# Side-chain swaps in a nanobody against ThiS

The target is the thiamine biosynthesis protein ThiS from the PVC group.

Target sequence: MKVILNGEPLDLALNVTVNDVLEKIGAANKTVATVVNEELVRSNDRANRRLQEGDRIEILNFAGGG

Starting nanobody, numbered sequentially rather than by an antibody scheme: QVQLVESGGGLVQAGGSLRLSCAASGFTNIVWRMEWYRQAPGKEREGVARIASIGHGTRYADSVKGRFTISRDNAKNTVYLQMNSLKPEDTAVYYCNVRAVDRDETEYRYWGQGTQVTVSA

A model of the two together, with the target as the first chain:
């Protein structure tokens, strides 16, 4: 399955969730905003949001030291 | 204070072009989607284009595909709408809309005051 992560193509296994992508990139324990196909995916939904072929995923970091 | 200021509207002949800008300021939260809406007289406000925080996630209303291009400059917190091949039916007030989220996952939606676009035959 091929998706676009932060503007770059990424090959994933089937049945991969948003939370699995966060683990793959080392962001699972970070405070981030996650957007799939221009829709916000809240942290409580990430383990249940399965990705599909062609999905656009954006992982956005909160700026500043807070 | 969060502020959205649209500019670039005006009167243009059919077939012409305009570039709208929406300058966003006062945000301390993550802006994750910026949008243009429009409202023609006697019609409901409709979505025109949207862009994700990274400038490659875009969507367009069918009526503007191929003619309008949305883009953003994150350094200036500004979103643009390049409108080409304008038609009289594009006449409307165009509104900028911003979607934001804070660390607690509270979502916010902000509107600008609008800019008039008038396309004459």
């Amino acid at each position: 399955m091929k998706v676009i992560l932060n503007g770059e193509p990424l090959d994933l296994a089937l049945n991969v969730t948003v939370n699995d992508v966060l683990e793959k990139i080392g962001a699972a324990n970070k405070t981030v905003a996650t957007v799939v196909n221009e829709e916000l995916v809240r942290s409580n939904d990430r383990a249940n949001r399965r990705l599909q072929e062609g999905d656009r995923i954006e992982i956005l970091n909160f700026a500043g030291g807070g | 204070q969060v502020q959205l200021v649209e500019s670039g509207g005006g009167l243009v002949q059919a077939g012409g072009s305009l570039r709208l800008s929406c300058a966003a300021s006062g945000f301390t939260n993550i802006v994750w989607r910026m949008e243009w809406y429009r409202q023609a007289p006697g019609k409901e406000r409709e979505g025109v284009a949207r862009i994700a925080s990274i400038g490659h996630g875009t969507r367009y209303a069918d009526s503007v595909k191929g003619r309008f291009t949305i883009s953003r400059d994150n350094a200036k917190n500004t979103v643009y709408l390049q409108m080409n091949s304008l038609k009289p039916e594009d006449t409307a007030v165009y509104y900028c809309n911003v979607r934001a989220v804070d660390r607690d996952e509270t979502e916010y939606r902000y509107w600008g005051q609008g800019t008039q676009v008038t396309v004459s035959a």

All structures here are modelled, and every effect on binding is computed from them, not measured.

1. The first mutant combines Ser53Gln and Ile54Leu in the binder's CDR2. Both original residues make backbone hydrogen bonds to target Glu58, and Ile54 also rests against target Asn6 and Glu58. According to the prediction, this mutant binds better than the starting design, and it becomes the reference. Both new side chains reach target Leu60, while binder Gly55 and His56 gain backbone bonds to Glu58. The loop probably sits more snugly along the target strand, though neither swap can be credited alone.

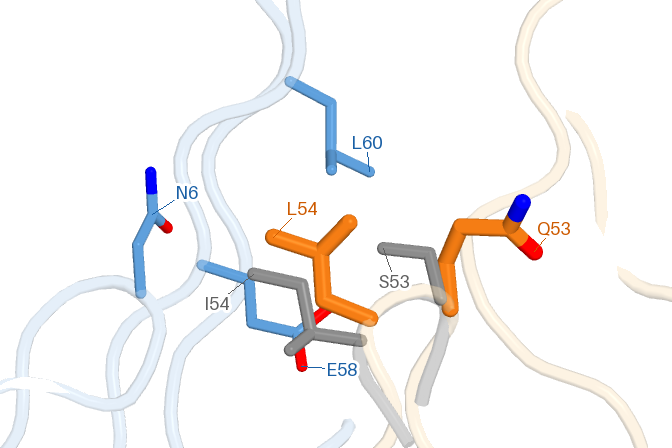
Ser53Gln and Ile54Leu beside target Asn6, Glu58 and Leu60, with old side chains gray, new ones orange and target residues blue. Dashes in these pictures mark polar contacts in a single prediction; the text counts only contacts that most of the models share.

2. Next come Val31Leu and Arg50Tyr. Val31 in CDR1 grazes target Leu60, while Arg50 in CDR2 bonds to the target's Asn37 backbone and forms salt bridges with Glu38 and Glu39. The pair is expected to lower affinity. Leu31 finds no lasting partner, and Tyr50 only leans on target Glu38, which loses its packing with binder Arg33. Thinner contact around this acidic loop may be the cost.

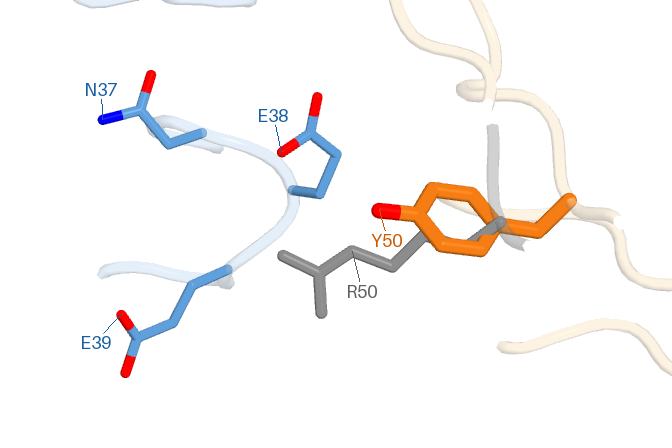
Arg50Tyr with target Asn37, Glu38 and Glu39.

3. Arg50Gln alone replaces that same arginine, the partner of target Asn37, Glu38 and Glu39. With this swap, the binder is predicted to hold the target less strongly. Gln50 hardly reaches Glu38, although binder Arg59 picks up a bond to the Asn37 backbone. The amide seems to give up the salt bridges without offering useful packing in return.

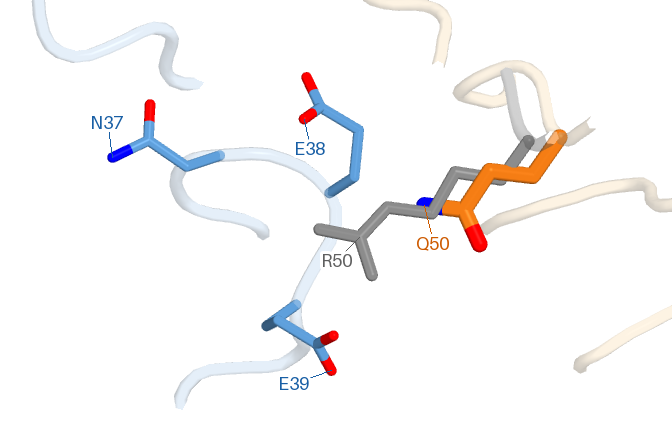
Arg50Gln with target Asn37, Glu38 and Glu39.

4. Consider Ile30Phe with Gly55Arg. Ile30 in CDR1 nestles against target Ala33, Leu60, Asn61 and Phe62, and Gly55 makes a backbone bond to target Glu58. Predicted binding is far worse than for the reference. The binder cannot be placed reliably, so there are no new contacts to read. Both swaps add bulk at close contacts, and either could cause crowding.

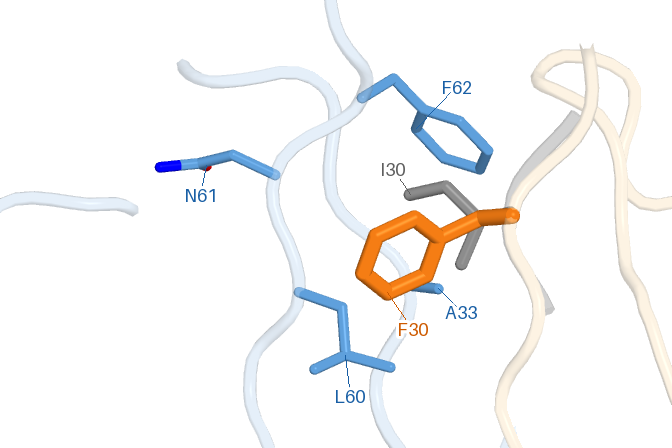
Ile30Phe with target Ala33, Leu60, Asn61 and Phe62.

5. Gly55His changes only the glycine whose backbone bonds to target Glu58. The prediction has this mutant binding worse than the reference. His55 lies against target Arg56 and Glu58, but the backbone bond is gone. Binder His56 also loses its packing with target Asn6, and binder Arg33 and Arg50 loosen their hold on target Glu38. A side chain here probably disturbs the loop's close approach to the strand.

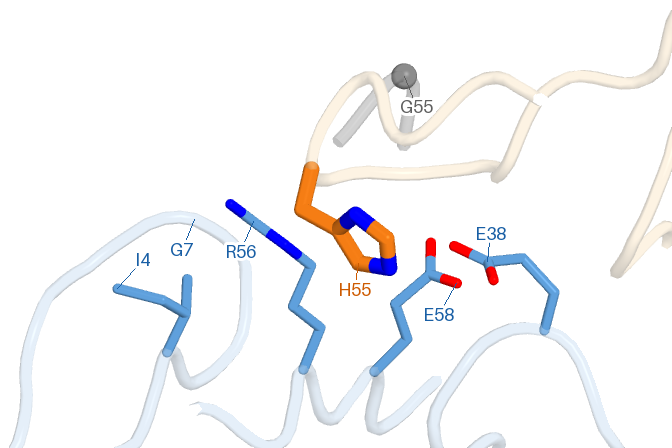
Gly55His, with the old binder laid onto the new pose, near target Ile4, Gly7, Glu38, Arg56 and Glu58.

6. Leu54Asn is paired with Val101Phe. Leu54 touches target Asn6, Glu58 and Leu60, and Val101 in CDR3 touches target Leu40. These swaps are expected to reduce affinity. Asn54 engages only Asn6, while Phe101 spreads over target Ala33, Val35, Leu40 and Leu60. The pose shifts, taking binder Trp32 off target Glu39 and Leu40. The ring's added contacts apparently do not repay what is lost elsewhere.

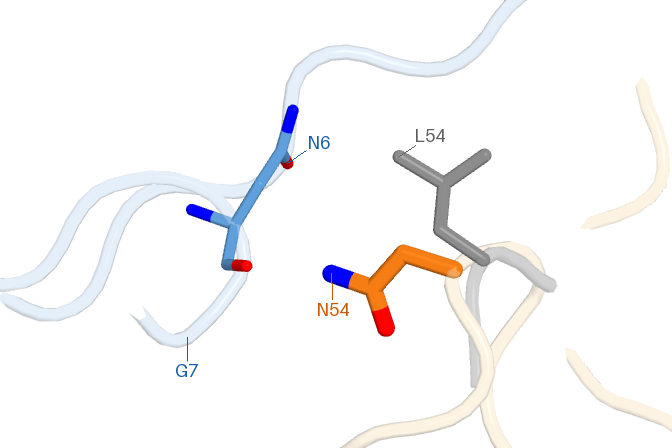
Leu54Asn, with the old binder laid onto the new pose, near target Asn6 and Gly7.

7. Gly55Thr and Glu107Asn alter the glycine at target Glu58 and a CDR3 glutamate that touches target Leu40 and pairs with Arg42. So edited, the binder is predicted to bind less strongly. Thr55 keeps the backbone bond and adds another hydrogen bond to Glu58, but binder Gln53 loses its own, and binder His56 slips off target Asn6 and Gly7. Asn107 cannot form the salt bridge. Both a disturbed CDR2 and the missing charge could contribute.

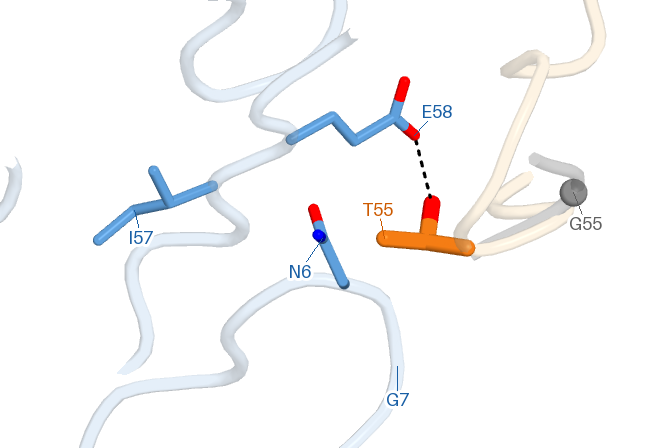
Gly55Thr with target Asn6, Gly7, Ile57 and Glu58.

8. Take Gln53Tyr with Glu105Gln. Gln53 contacts target Glu58 and Leu60, while Glu105 in CDR3 hydrogen-bonds to target Arg42 and Ser43 and forms a salt bridge with Arg46. The combination worsens modelled binding. Tyr53 preserves the old contacts, but Gln105 abandons its whole network for a bond to the target's Val32 backbone. That points to the lost carboxylate, which suits this basic patch, although the swap is not isolated.

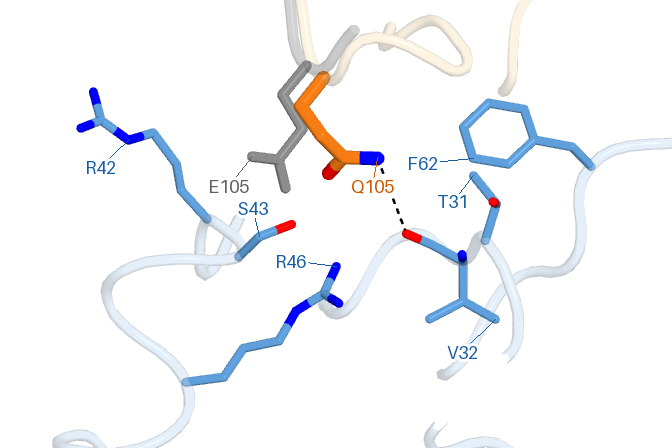
Glu105Gln with target Thr31, Val32, Arg42, Ser43, Arg46 and Phe62.

9. Ile30Thr and Arg50Tyr replace the isoleucine on the target's Leu60 and Phe62 surface and the arginine at its acidic loop. By the prediction, this mutant binds about as well as the reference, which stays in place. Thr30 still touches Leu60 and Phe62 and adds a bond to the target's Asn61 backbone. Tyr50 makes no persistent contact, but binder Arg59 gains a salt bridge to target Glu39, and binder Val101 reaches Phe62. Gains and losses may simply cancel.

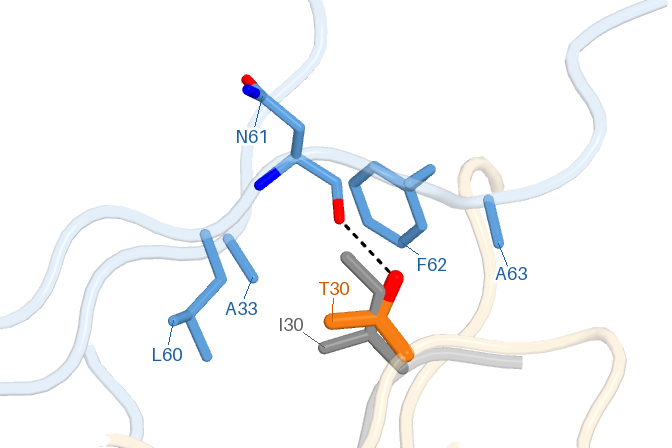
Ile30Thr with target Ala33, Leu60, Asn61, Phe62 and Ala63.

10. Gly55Arg comes with Glu105Tyr. The glycine bonds to target Glu58, and the glutamate holds target Arg42, Ser43 and Arg46. Together the swaps are expected to lower affinity sharply. No trustworthy pose emerges, so contacts cannot explain the result. Crowding CDR2 while removing the charge from CDR3 could plausibly undo both attachments at once.

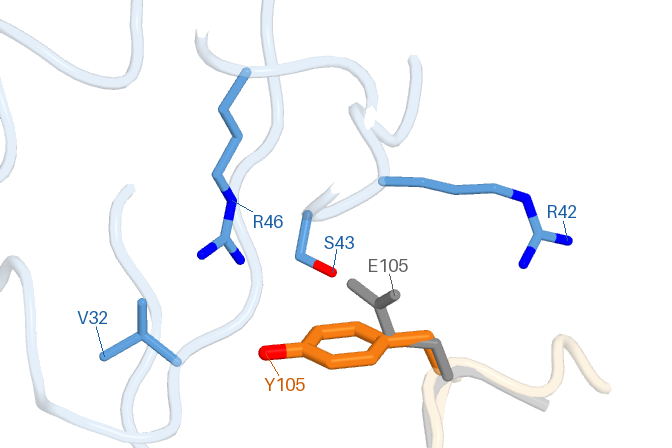
Glu105Tyr with target Val32, Arg42, Ser43 and Arg46.

11. Leu54His and Gly55Glu change neighbours that both make backbone bonds to target Glu58, with the leucine also covering target Asn6 and Leu60. Carrying both, the binder is predicted to attach less strongly. His54 stays against Asn6 and Glu58 but misses Leu60, and Glu55 has no stable partner. Binder positions 54, 55 and 56 all lose their backbone bonds, suggesting that the loop peels away, perhaps helped by repulsion between the glutamates.

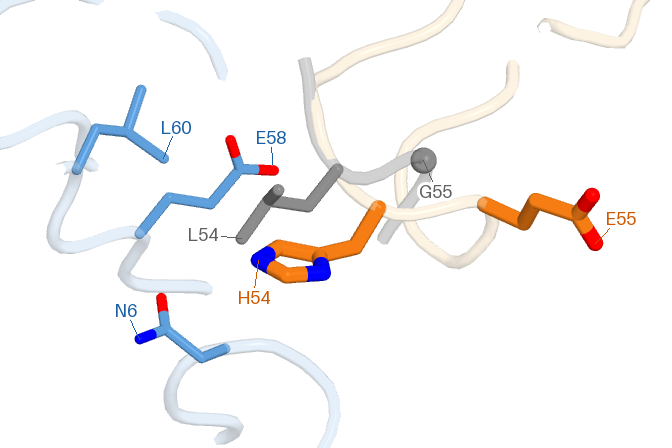
Leu54His and Gly55Glu with target Asn6, Glu58 and Leu60.

12. Now consider Ala52Tyr with Arg103Ile. Ala52 in CDR2 sits against target Glu58, and Arg103 in CDR3 lies across target Thr31 and Phe62. Computed binding is far worse. Ile103 keeps both partners, Tyr52 touches Glu58 and hydrogen-bonds to target Glu38, and binder Arg33 loses its packing with Glu38. These modest changes do not explain so large a drop.

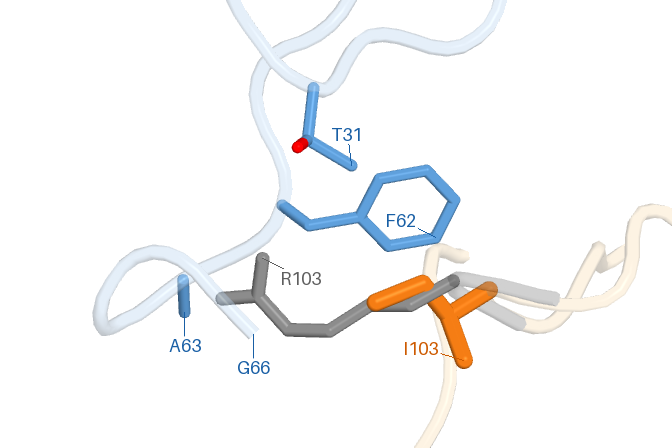
Arg103Ile with target Thr31, Phe62, Ala63 and Gly66.

13. Val31Thr puts a hydroxyl on a residue that only brushes target Leu60. According to the prediction, the mutant binds much like the reference, and the swap is not kept. Thr31 makes the same glancing contact. A side chain of similar shape at the edge of the interface presumably changes little.

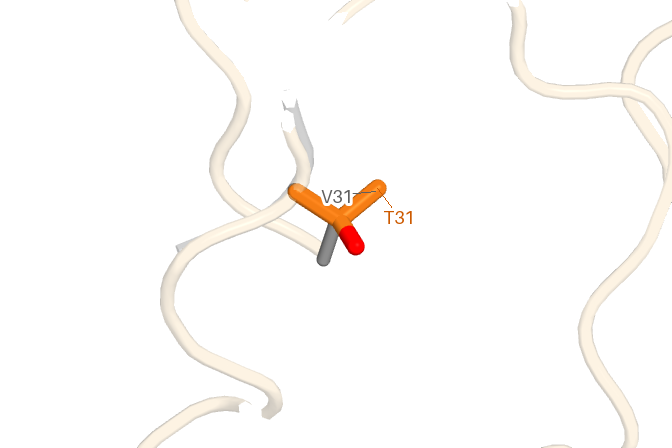
Val31Thr, with no target residue close enough to be drawn.

14. Arg50Tyr and Glu107Gly replace the arginine paired with target Glu38 and Glu39 and the glutamate paired with target Arg42. Affinity is expected to fall. Tyr50 settles on no target residue, and Gly107 loses target Leu40 and scarcely meets Arg42. Salt bridges and packing vanish at both sites with nothing gained, which probably accounts for the decline.

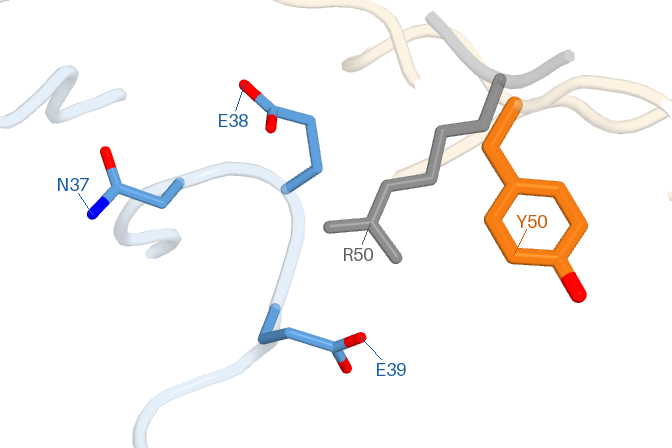
Arg50Tyr beside target Asn37, Glu38 and Glu39.

15. Arg50Leu puts an aliphatic side chain where arginine meets target Asn37, Glu38 and Glu39. With this swap, the binder is predicted to bind more strongly, and the mutant becomes the reference. Leu50 rests against Glu38, while binder Arg59 gains a salt bridge to Glu39 and no longer sits near the like charge of target Arg56. Leucine seems to supply the packing that glutamine lacks, leaving Arg59 to pair with the acidic loop.

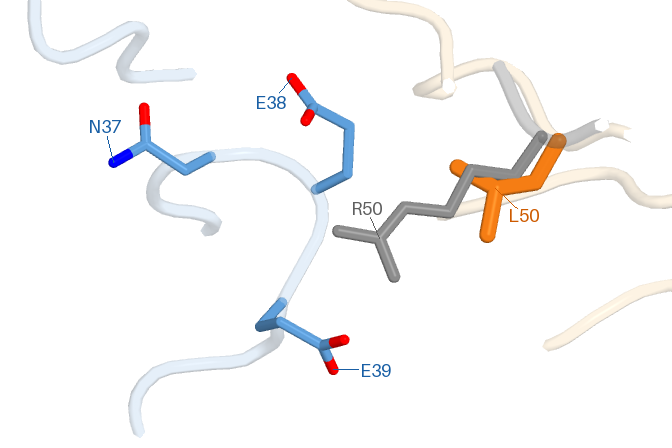
Arg50Leu with target Asn37, Glu38 and Glu39.

16. Take Leu50Val with Ala52Pro. In the reference, Leu50 leans on target Glu38, and Ala52 only skims target Glu38 and Glu58. The pair worsens predicted binding. Val50 still touches Glu38 and Pro52 presses on both glutamates, so the contacts offer no clear explanation. Proline may constrain the loop, or the shorter valine may fit less well.

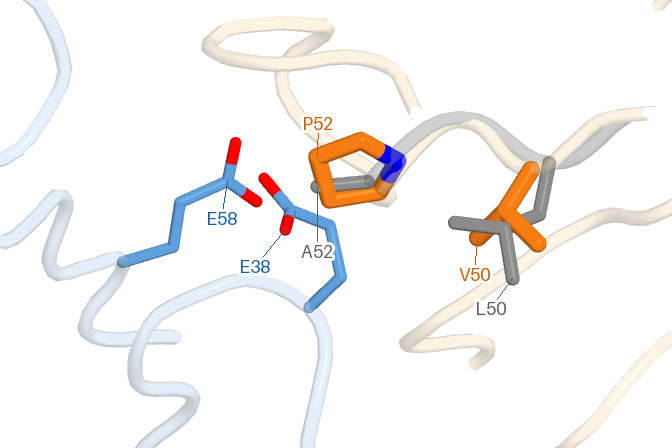
Leu50Val and Ala52Pro with target Glu38 and Glu58.

17. Arg103Lys exchanges the basic residue lying over target Thr31 and Phe62. The prediction puts this mutant about level with the reference, which keeps its arginine. Lys103 touches the same residues, suggesting that a long, flexible side chain serves here without a guanidinium group.

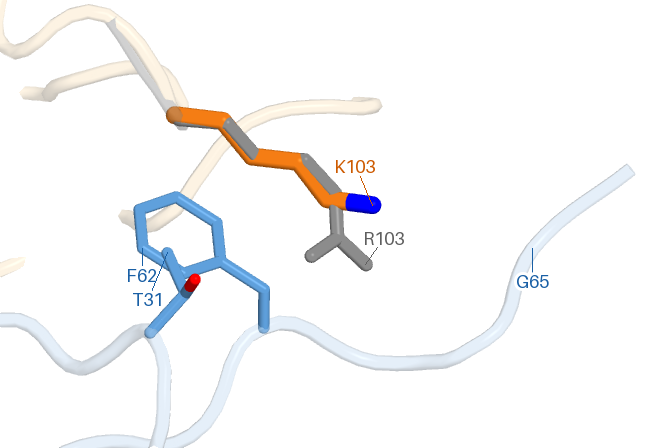
Arg103Lys with target Thr31, Phe62 and Gly65.

18. Asn29Tyr and Ile30Leu both fall in CDR1. Asn29 has no regular partner, while Ile30 touches target Ala33, Leu60, Asn61 and Phe62. The swaps are expected to raise affinity, and both are kept. Tyr29 also stays clear of the target, and Leu30 retains all but Ala33. Binder Val101 now reaches Phe62, and binder Arg103 bonds to the target's Ala63 backbone. CDR3 may therefore settle better on the target's tail, though the swaps' contributions cannot be separated.

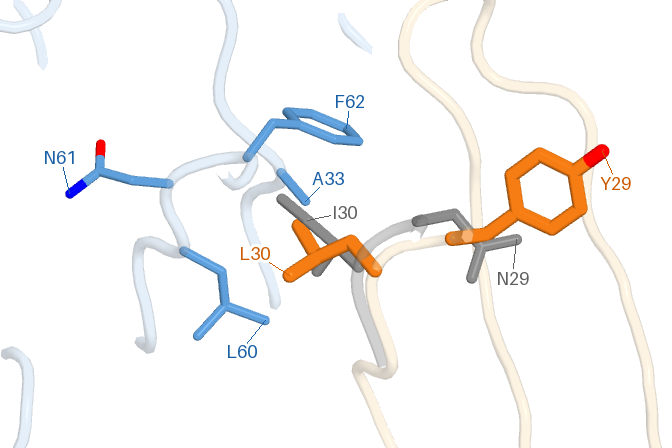
Asn29Tyr and Ile30Leu with target Ala33, Leu60, Asn61 and Phe62.

The best design overall carries Asn29Tyr, Ile30Leu, Arg50Leu, Ser53Gln and Ile54Leu. It is predicted to bind far better than the starting nanobody, with moderate confidence in the modelled interface.

Final sequence: QVQLVESGGGLVQAGGSLRLSCAASGFTYLVWRMEWYRQAPGKEREGVALIAQLGHGTRYADSVKGRFTISRDNAKNTVYLQMNSLKPEDTAVYYCNVRAVDRDETEYRYWGQGTQVTVSA

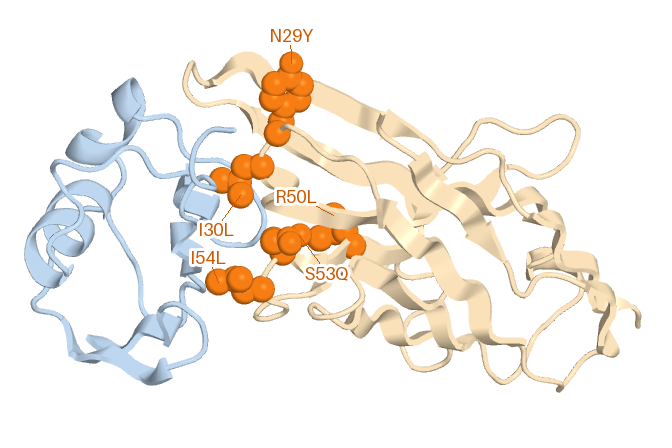
The whole final complex, with the target pale blue, the binder pale orange and the side chains that differ from the start as orange spheres.

Against ThiS, the predictions favor a CDR2 whose backbone, from positions 53 to 56, bonds to target Glu58. Binder Gln53 and Leu54 add packing on target Leu60, and position 55 is best left as glycine, since every mutant replacing it fares worse. At target Glu38 and Glu39, they favor leucine at binder position 50, with binder Arg33 and Arg59 supplying the positive charge.

The target's hydrophobic surface around Val35, Leu40, Leu60 and Phe62 is covered by binder Leu30, Trp32 and Val101, although the tryptophan is never varied. Its basic patch at Arg42 and Arg46 appears to prefer glutamates at binder positions 105 and 107. Binder position 103 accepts arginine or lysine, and position 31 valine or threonine. On the less certain evidence of paired swaps, the predictions argue against polar residues at 54, tyrosine or proline at 52, phenylalanine at 30 or 101, and removing either of those CDR3 carboxylates.